Editing an antibody against an Actinomycetota thioesterase

The target was a thioesterase from Actinomycetota, possibly a single domain of it: MSGQVRTTIGVRWADLDALGHVNNATFLTYLEEARDAFMRQTLGDVFLDMVIVRIEIDYRAEIPAGTSNVEVTCALESIGTSSIRTREQILLPDGTVAAEAMTVAVVRDREARTSRPWTDDERSALGSIDT

The starting antibody Fv, with heavy (H:) and light (L:) chains each numbered sequentially, was: VH: DVQLQQSGAELVRPGASVKLSCKASGYTFTSLVIHWVKQTPVHGLEWIGAISVLSDFSAYSQKFKGKATKTADKSSSTAYMELRSLTSEDSAVYYCTIQIISSDYLGYWGQGTLVTVSS VL: DIVMTQSPKSMSMSVGERVTLSCKASENIKNYLSWYQQKPEQSPKLLIYGASSRYTGVPDRFTGSGSATDFTLTLSSVQAEDLADYYCGQFGFMPGTFGAGTKLELK

The predicted pose of the binder on its target:
């Protein structure tokens, strides 16, 4: 599991819906926390230039009320010219996969407001993870 | 504005039970999380537990499990807390306080209910 | 349960002094930390939410700061009406918890 970020996320009162489960939209918020940690750890301040352009999510199980924490993982799947693809999961305390996602993020040139190629240093940092 | 009106002071004997009430007005009741807080001079503010009116889910401090039971009545916009098997250690001021479910803080507080357990 | 540890337990101050109160969480609570003031014979009232946001009507001399596990409440110039007990707490995550409080007294 080299290069994977694993983050413990507390379930909040605000996360619950009327059916007594975590609202499905909130799963994306949980995934974002792990993804942000992964990008910040790997790319430092370049993280602030990243934009999400695609998320594919499968909901596998409910997160019931009374769940204190979930584990959220983010791992590099592939590197494009100006993008990365990450594999992401939300795990219940018993190890059940509650959700799986694949996310595409693009690096932007802050001044030009367009995508840009990875620099050699950035690509090297990402390549040291993607094996 | 949200307002909370708590029931009046209680003088009770050891071993009895008491049921405290907290009527909420000025906001959608189902959007509230109702918290209960005990206060004594020795311990200060102690969180007892809360109930989400929306989800009908309750959480308790480990210390107060088995001592306190909370309910909410949507038709009267009133939260209740029952304290059982009272001892002198249960003598305290009890507050209800609310969190609007989209927030993360206790924005509105009741006036408090004094419970005195005396033999 | 997330444990909230406040320090000092009490503090004696003169009017006009700068005061800093500490609150430490046993787990990362992001910025979901709130501060409460309780004056004698009154209900508690909210001062700071989101670690650093002043609630309506709270004077500018109250400043909250910190994140994750380490939080502070600073009074830039203590006034006589600031004599109170001060509590930190978190009520976003389940279950909620208070710190034990800090008593602010005049010398």
């Amino acid at each position: 599991m080299s290069g994977q970020v694993r983050t413990t996320i507390g379930v909040r009162w605000a996360d619950l819906d009327a059916l007594g489960h975590v609202n499905n939209a909130t799963f994306l918020t949980y995934l974002e926390e792990a993804r942000d940690a992964f990008m910040r750890q790997t790319l430092g301040d370049v993280f602030l230039d990243m934009v999400i352009v695609r998320i594919e999510i499968d909901y596998r199980a409910e997160i019931p009320a009374g769940t204190s924490n979930v584990e959220v993982t983010c791992a590099l799947e592939s590197i494009g010219t100006s993008s990365i693809r990450t594999r992401e999961q939300i795990l219940l305390p018993d190890g059940t996969v509650a959700a799986e996602a694949m996310t595409v993020a693009v690096v932007r040139d802050r001044e030009a407001r367009t995508s840009r190629p990875w620099t050699d240093d950035e690509r090297s940092a990402l390549g040291s993870i993607d094996t | 504005d949200v307002q909370l009106q708590q029931s009046g002071a209680e003088l009770v004997r050891p071993g009895a039970s008491v049921k405290l009430s907290c009527k909420a007005s000025g906001y959608t009741f189902t959007s509230l999380v109702i918290h209960w807080v005990k206060q004594t001079p020795v311990h200060g503010l102690e969180w007892i537990g809360a109930i989400s009116v929306l989800s009908d889910f309750s959480a308790y401090s480990q210390k107060f499990k088995g001592k306190a039971t909370k309910t909410a009545d949507k038709s009267s916009s009133t939260a209740y807390m029952e304290l059982r098997s009272l001892t002198s250690e249960d003598s305290a001021v009890y507050y209800c306080t609310i969190q609007i479910i989209s927030s993360d803080y206790l924005g509105y507080w009741g006036q408090g209910t004094l419970v005195t357990v005396s033999s | 349960d997330i444990v909230m540890t406040q320090s000092p337990k009490s503090m004696s101050m003169s009017v006009g002094e700068r005061v800093t109160l500490s609150c430490k969480a046993s787990e990362n609570i992001k910025n979901y930390l709130s501060w409460y003031q309780q004056k004698p014979e009154q209900s508690p009232k909210l001062l700071i939410y989101g670690a650093s946001s002043r609630y309506t009507g709270v004077p500018d001399r109250f400043t909250g700061s910190g994140s994750a596990t380490d939080f502070t409440l600073t009074l830039s110039s203590v006034q006589a009406e600031d004599l109170a007990d001060y509590y930190c707490g978190q009520f976003g995550f389940m279950p909620g918890t208070f710190g034990a409080g800090t008593k602010l007294e005049l010398k």

All structures and effects on binding below are computed rather than measured, and reflect how a structure prediction model judged the interface.

The first step changed H:Val33 to Met and H:Ile51 to Gly. The valine, in CDR-H1, packed against the target's Trp13, while the isoleucine, in CDR-H2, had no lasting contact with the target. The pair was predicted to be harmless but no improvement, so the starting design remained the incumbent, the best so far. Methionine still lay against Trp13, and glycine stayed out of contact. H:His35 and H:Trp47 now reached Trp13, and H:Ser52 hydrogen-bonded to the backbone of target Ala18. However, H:Phe57 lost target Gly66, H:Ala59 lost Trp13, and the salt bridge from L:Lys30 to target Glu33 broke. These gains and losses may have cancelled.

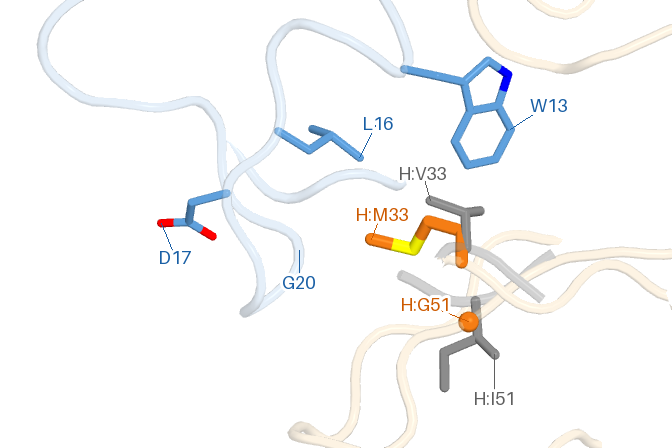
H:Val33 to Met and H:Ile51 to Gly near target Trp13, Leu16, Asp17 and Gly20, with the old binder laid onto the new pose, old side chains in gray, new ones in orange and target residues in blue. In every panel, a dashed line is a polar contact in that particular model; the text goes by what most predictions agree on, which may be fewer bonds.

Next came H:Gln99 to Tyr in CDR-H3, where the glutamine only grazed target Trp13. This was predicted to be harmful and was dropped. The model could not place the variant with confidence, leaving no contacts to interpret. A rigid aromatic ring may have needed more room than was available beside the tryptophan.

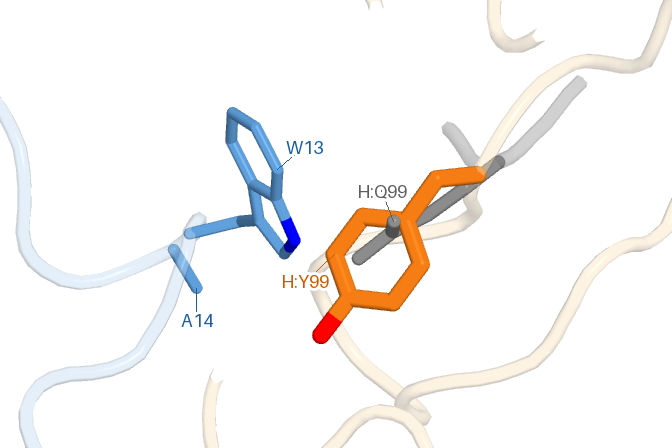
H:Gln99 to Tyr, laid onto the earlier design's pose, with target Trp13 and Ala14.

The third step, H:Asp104 to Gly, replaced a CDR-H3 residue that formed a salt bridge with target Arg12. The prediction was harmful, and the aspartate stayed. No reliable pose emerged, but glycine has no side chain to pair with arginine, so the lost charge partner was the likeliest cause. Added loop flexibility could also have contributed.

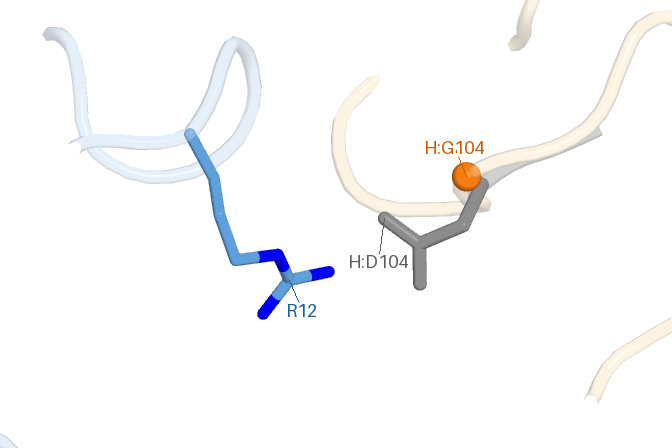
H:Asp104 to Gly, laid onto the earlier design's pose, with target Arg12.

In CDR-H2, H:Phe57 rested against target Trp13, Ala65 and Gly66, and the edit was H:Phe57 to Trp. It was predicted to be harmful and was discarded. The variant's placement was uncertain. Although both residues are aromatic, the larger indole may not have fitted where a single ring had.

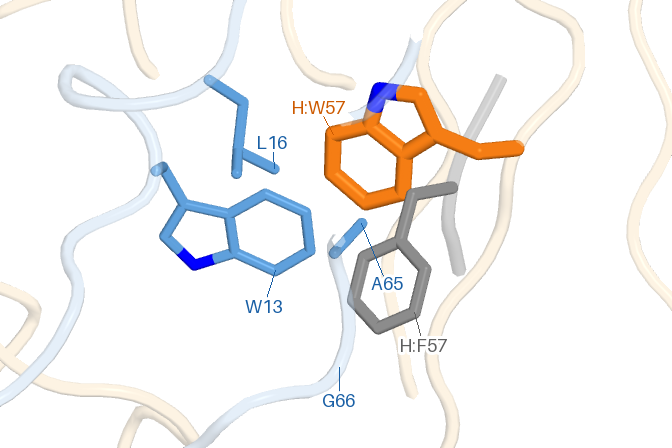
H:Phe57 to Trp, laid onto the earlier design's pose, with target Trp13, Leu16, Ala65 and Gly66.

The fifth step moved to CDR-L3 with L:Gly92 to Ser. The glycine's backbone hydrogen-bonded to the backbone of target Trp13. The edit was predicted to be helpful, and this design became the incumbent. Serine kept the backbone bond and added a hydrogen bond to target Arg12. Its small polar side chain probably supplied another partner for the arginine without displacing the loop.

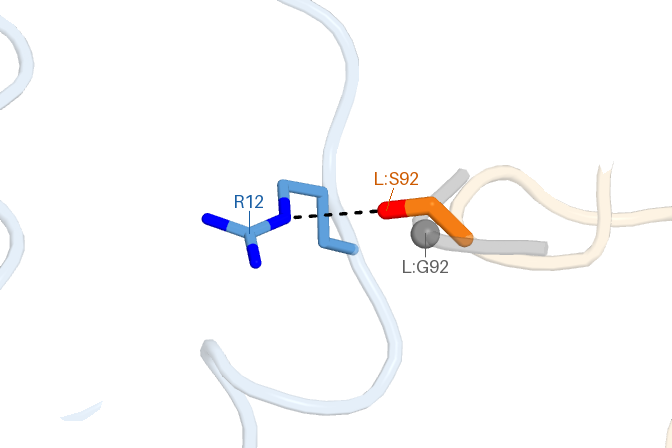
L:Gly92 to Ser, with target Arg12.

On that background came H:Ser55 to Arg, at a CDR-H2 position that packed against target Ala18. The model predicted this to be very harmful, and serine was retained. With no trustworthy pose, the reason could only be inferred: a long, charged side chain may have been hard to accommodate so close to the target's loop.

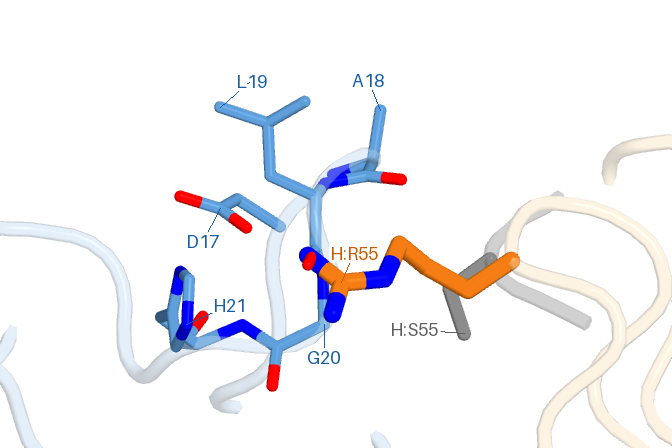
H:Ser55 to Arg, laid onto the earlier design's pose, with the target stretch from Asp17 to His21.

The seventh step combined H:Ser52 to Arg with H:Ile101 to Leu. The serine, in CDR-H2, packed against target Trp13, and the isoleucine, in CDR-H3, brushed Trp13 and Ala14. Together they were predicted to be very harmful, and neither was kept. The complex could not be modelled confidently. Crowding by arginine was plausible, but its effect could not be separated from that of the leucine.

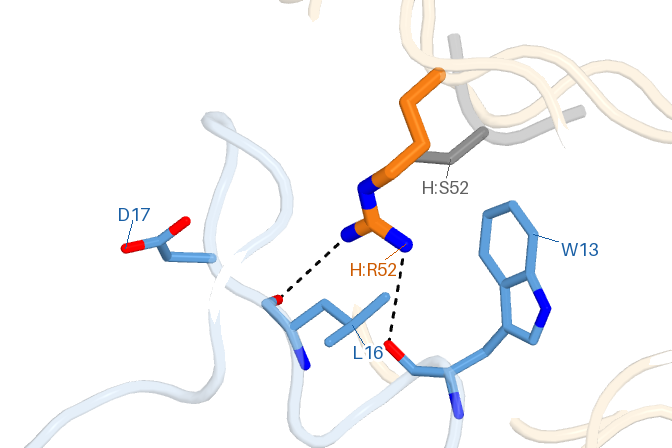
H:Ser52 to Arg, with target Trp13, Leu16 and Asp17.

Then came L:Phe91 to Tyr in CDR-L3, where the phenylalanine made only glancing contact with target Trp13. This addition of a hydroxyl was predicted to be very harmful, so the incumbent stood. There was no dependable pose, and the faint original contact did not explain so large an effect. Perhaps the hydroxyl was buried without a partner or disturbed the antibody's own packing.

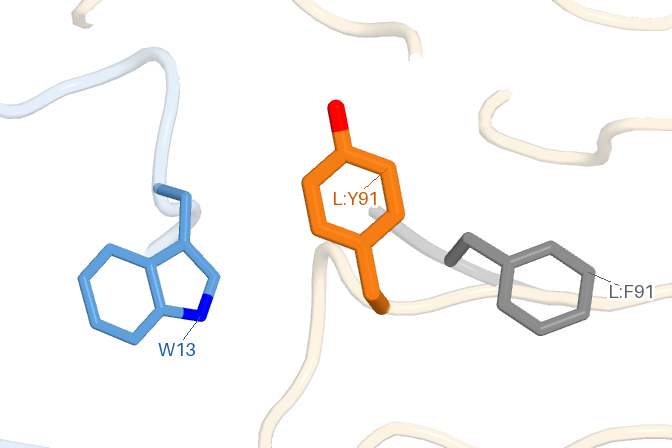
L:Phe91 to Tyr, with target Trp13.

The ninth step tried H:Val33 to Leu, again replacing the valine that lay against target Trp13. A harmful effect was predicted, and valine stayed. The model settled on no clear binding arrangement. Size alone was an unlikely explanation, since methionine had been tolerated here, albeit alongside H:Ile51 to Gly. Leucine's branched end may have fitted less readily than compact valine or flexible methionine.

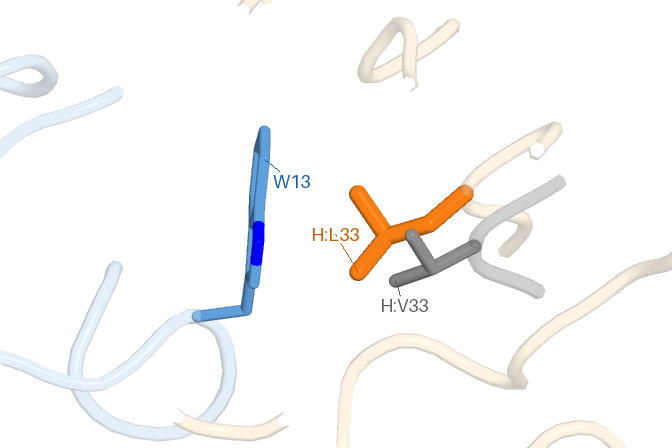
H:Val33 to Leu, with target Trp13.

H:Ser55 to Ala followed, at the serine that contacted target Ala18. This edit was predicted to be helpful and joined L:Ser92 in the incumbent. Alanine packed against target Leu16, and neighboring H:Leu54 gained contact with target Asp17. A small nonpolar group probably let CDR-H2 settle more snugly against this loop, consistent with the poor showing of arginine at the same position.

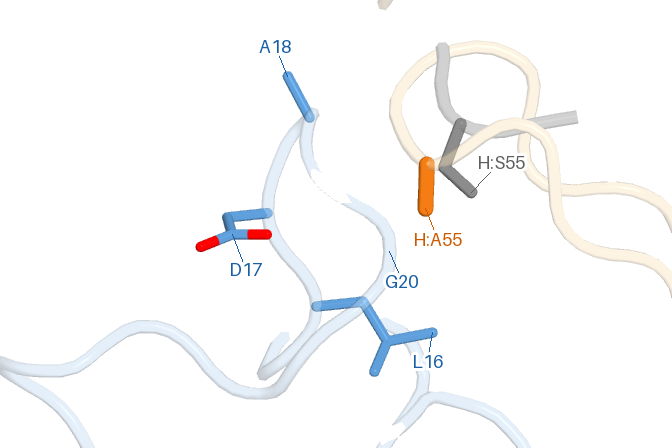
H:Ser55 to Ala, with target Leu16, Asp17, Ala18 and Gly20.

The eleventh step made H:Ser52 to Leu, this time altering only the serine beside target Trp13. It was predicted to be harmful and was not carried forward. Leucine merely skimmed target Trp13, Leu16, Asp17, Ala18 and Gly20. H:Leu54 gained target Leu19, and H:Ile101 gained Leu16 and Asp17, but the contacts that had arrived with H:Ala55 disappeared, as did a hydrogen bond from L:Tyr32 to target Arg12. The extra bulk seemed to shift the whole interface, which would also fit the earlier result with arginine.

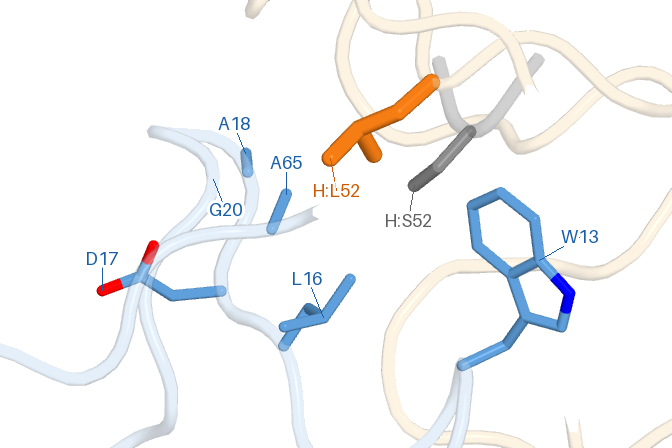
H:Ser52 to Leu, with target Trp13, Leu16, Asp17, Ala18, Gly20 and Ala65.

Back in CDR-L3, the edit was L:Met94 to Val. In the incumbent, the methionine packed against target Trp13 and Leu16. Valine was predicted to be harmful, leaving the incumbent unchanged. It kept Trp13 but lost Leu16, and H:Leu54 lost target Asp17. The short, branched side chain probably lacked the reach this position needed.

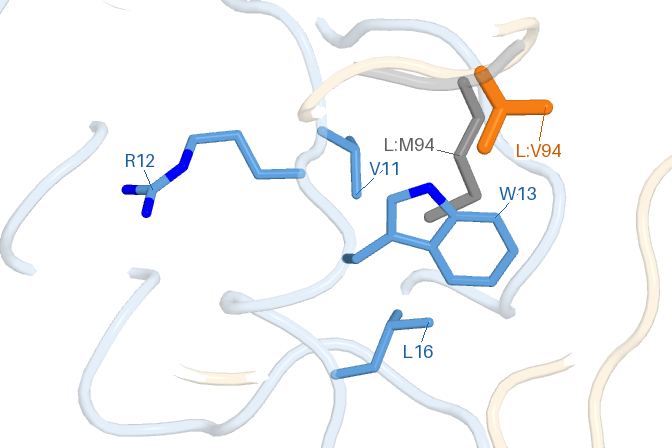
L:Met94 to Val, with target Val11, Arg12, Trp13 and Leu16.

The thirteenth step paired H:Ser31 to Asp with L:Phe93 to Tyr. The serine, in CDR-H1, had no persistent target contact, while the phenylalanine, in CDR-L3, lay against target Gly10 and Arg12. The combination was predicted to be helpful, and both edits entered the incumbent. Aspartate remained out of contact, and tyrosine packed against the same residues as before. The contacts therefore did not explain the gain, and neither edit could be credited alone.

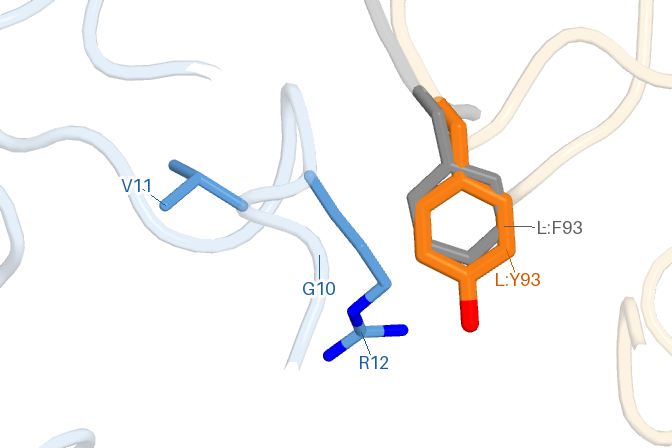
L:Phe93 to Tyr, with target Gly10, Val11 and Arg12.

The following step changed L:Met94 to Gln and L:Pro95 to Leu, both in CDR-L3. By now the methionine packed only against target Trp13, and the proline had no stable target contact. The model predicted the pair to be helpful, making this the new incumbent. Glutamine still packed against Trp13 and also hydrogen-bonded to the backbone of target Val11, Gly66 and Thr67. Leucine lightly touched target Ser68, and L:Tyr93 gained a backbone hydrogen bond to Trp13. Unlike valine, glutamine offered roughly methionine's reach, and its amide could satisfy exposed backbone groups. Removing proline may also have let the loop adjust, so the credit stayed with the pair.

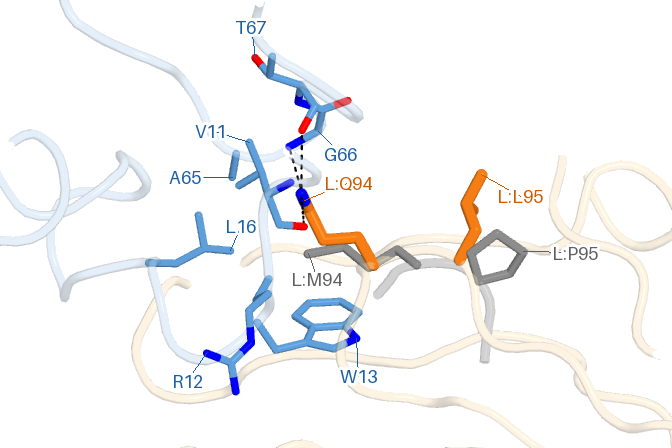
L:Met94 to Gln and L:Pro95 to Leu, with target Val11, Arg12, Trp13, Leu16, Ala65, Gly66 and Thr67.

That design was the best overall, with a confidently modelled interface and far better predicted binding than the start. It carried H:Asp31, H:Ala55, L:Ser92, L:Tyr93, L:Gln94 and L:Leu95.

Its sequence was: VH: DVQLQQSGAELVRPGASVKLSCKASGYTFTDLVIHWVKQTPVHGLEWIGAISVLADFSAYSQKFKGKATKTADKSSSTAYMELRSLTSEDSAVYYCTIQIISSDYLGYWGQGTLVTVSS VL: DIVMTQSPKSMSMSVGERVTLSCKASENIKNYLSWYQQKPEQSPKLLIYGASSRYTGVPDRFTGSGSATDFTLTLSSVQAEDLADYYCGQFSYQLGTFGAGTKLELK

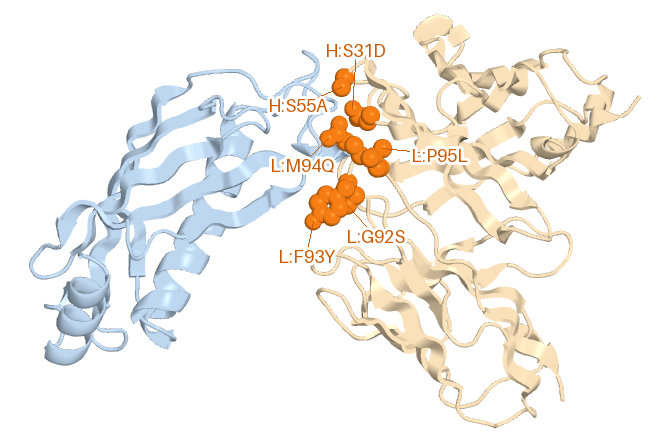
The whole final complex, with the target in pale blue, the binder in pale orange and side chains that differ from the start as orange spheres.

For this target, the predictions favored a close fit around Trp13 and polar partners for Arg12. Trp13 was enclosed by compact H:Val33, H:Ala50, H:Ser52 and H:Ala59, together with H:Phe57, H:Gln99, H:Ile101 and L:Gln94. Arg12 was met by the negative charge of H:Asp104, hydrogen bonds from L:Tyr32 and L:Ser92, and the aromatic ring of L:Tyr93, while L:Lys30 supplied a positive charge for target Glu33. The target loop from Leu16 to Ala18 suited nonpolar H:Leu54 and small H:Ala55. The backbone of target Val11, Gly66 and Thr67 suited a long polar side chain, L:Gln94, tested only alongside L:Leu95.

The predictions disfavored removing the charge of H:Asp104, shortening L:Met94 to valine, and placing bulky residues at H:Ser52 or H:Ser55. They also went against tyrosine in place of H:Gln99 or L:Phe91, tryptophan in place of H:Phe57 and leucine in place of H:Val33. Around Trp13, the model favored keeping the existing fit and adding hydrogen bonds at its edge.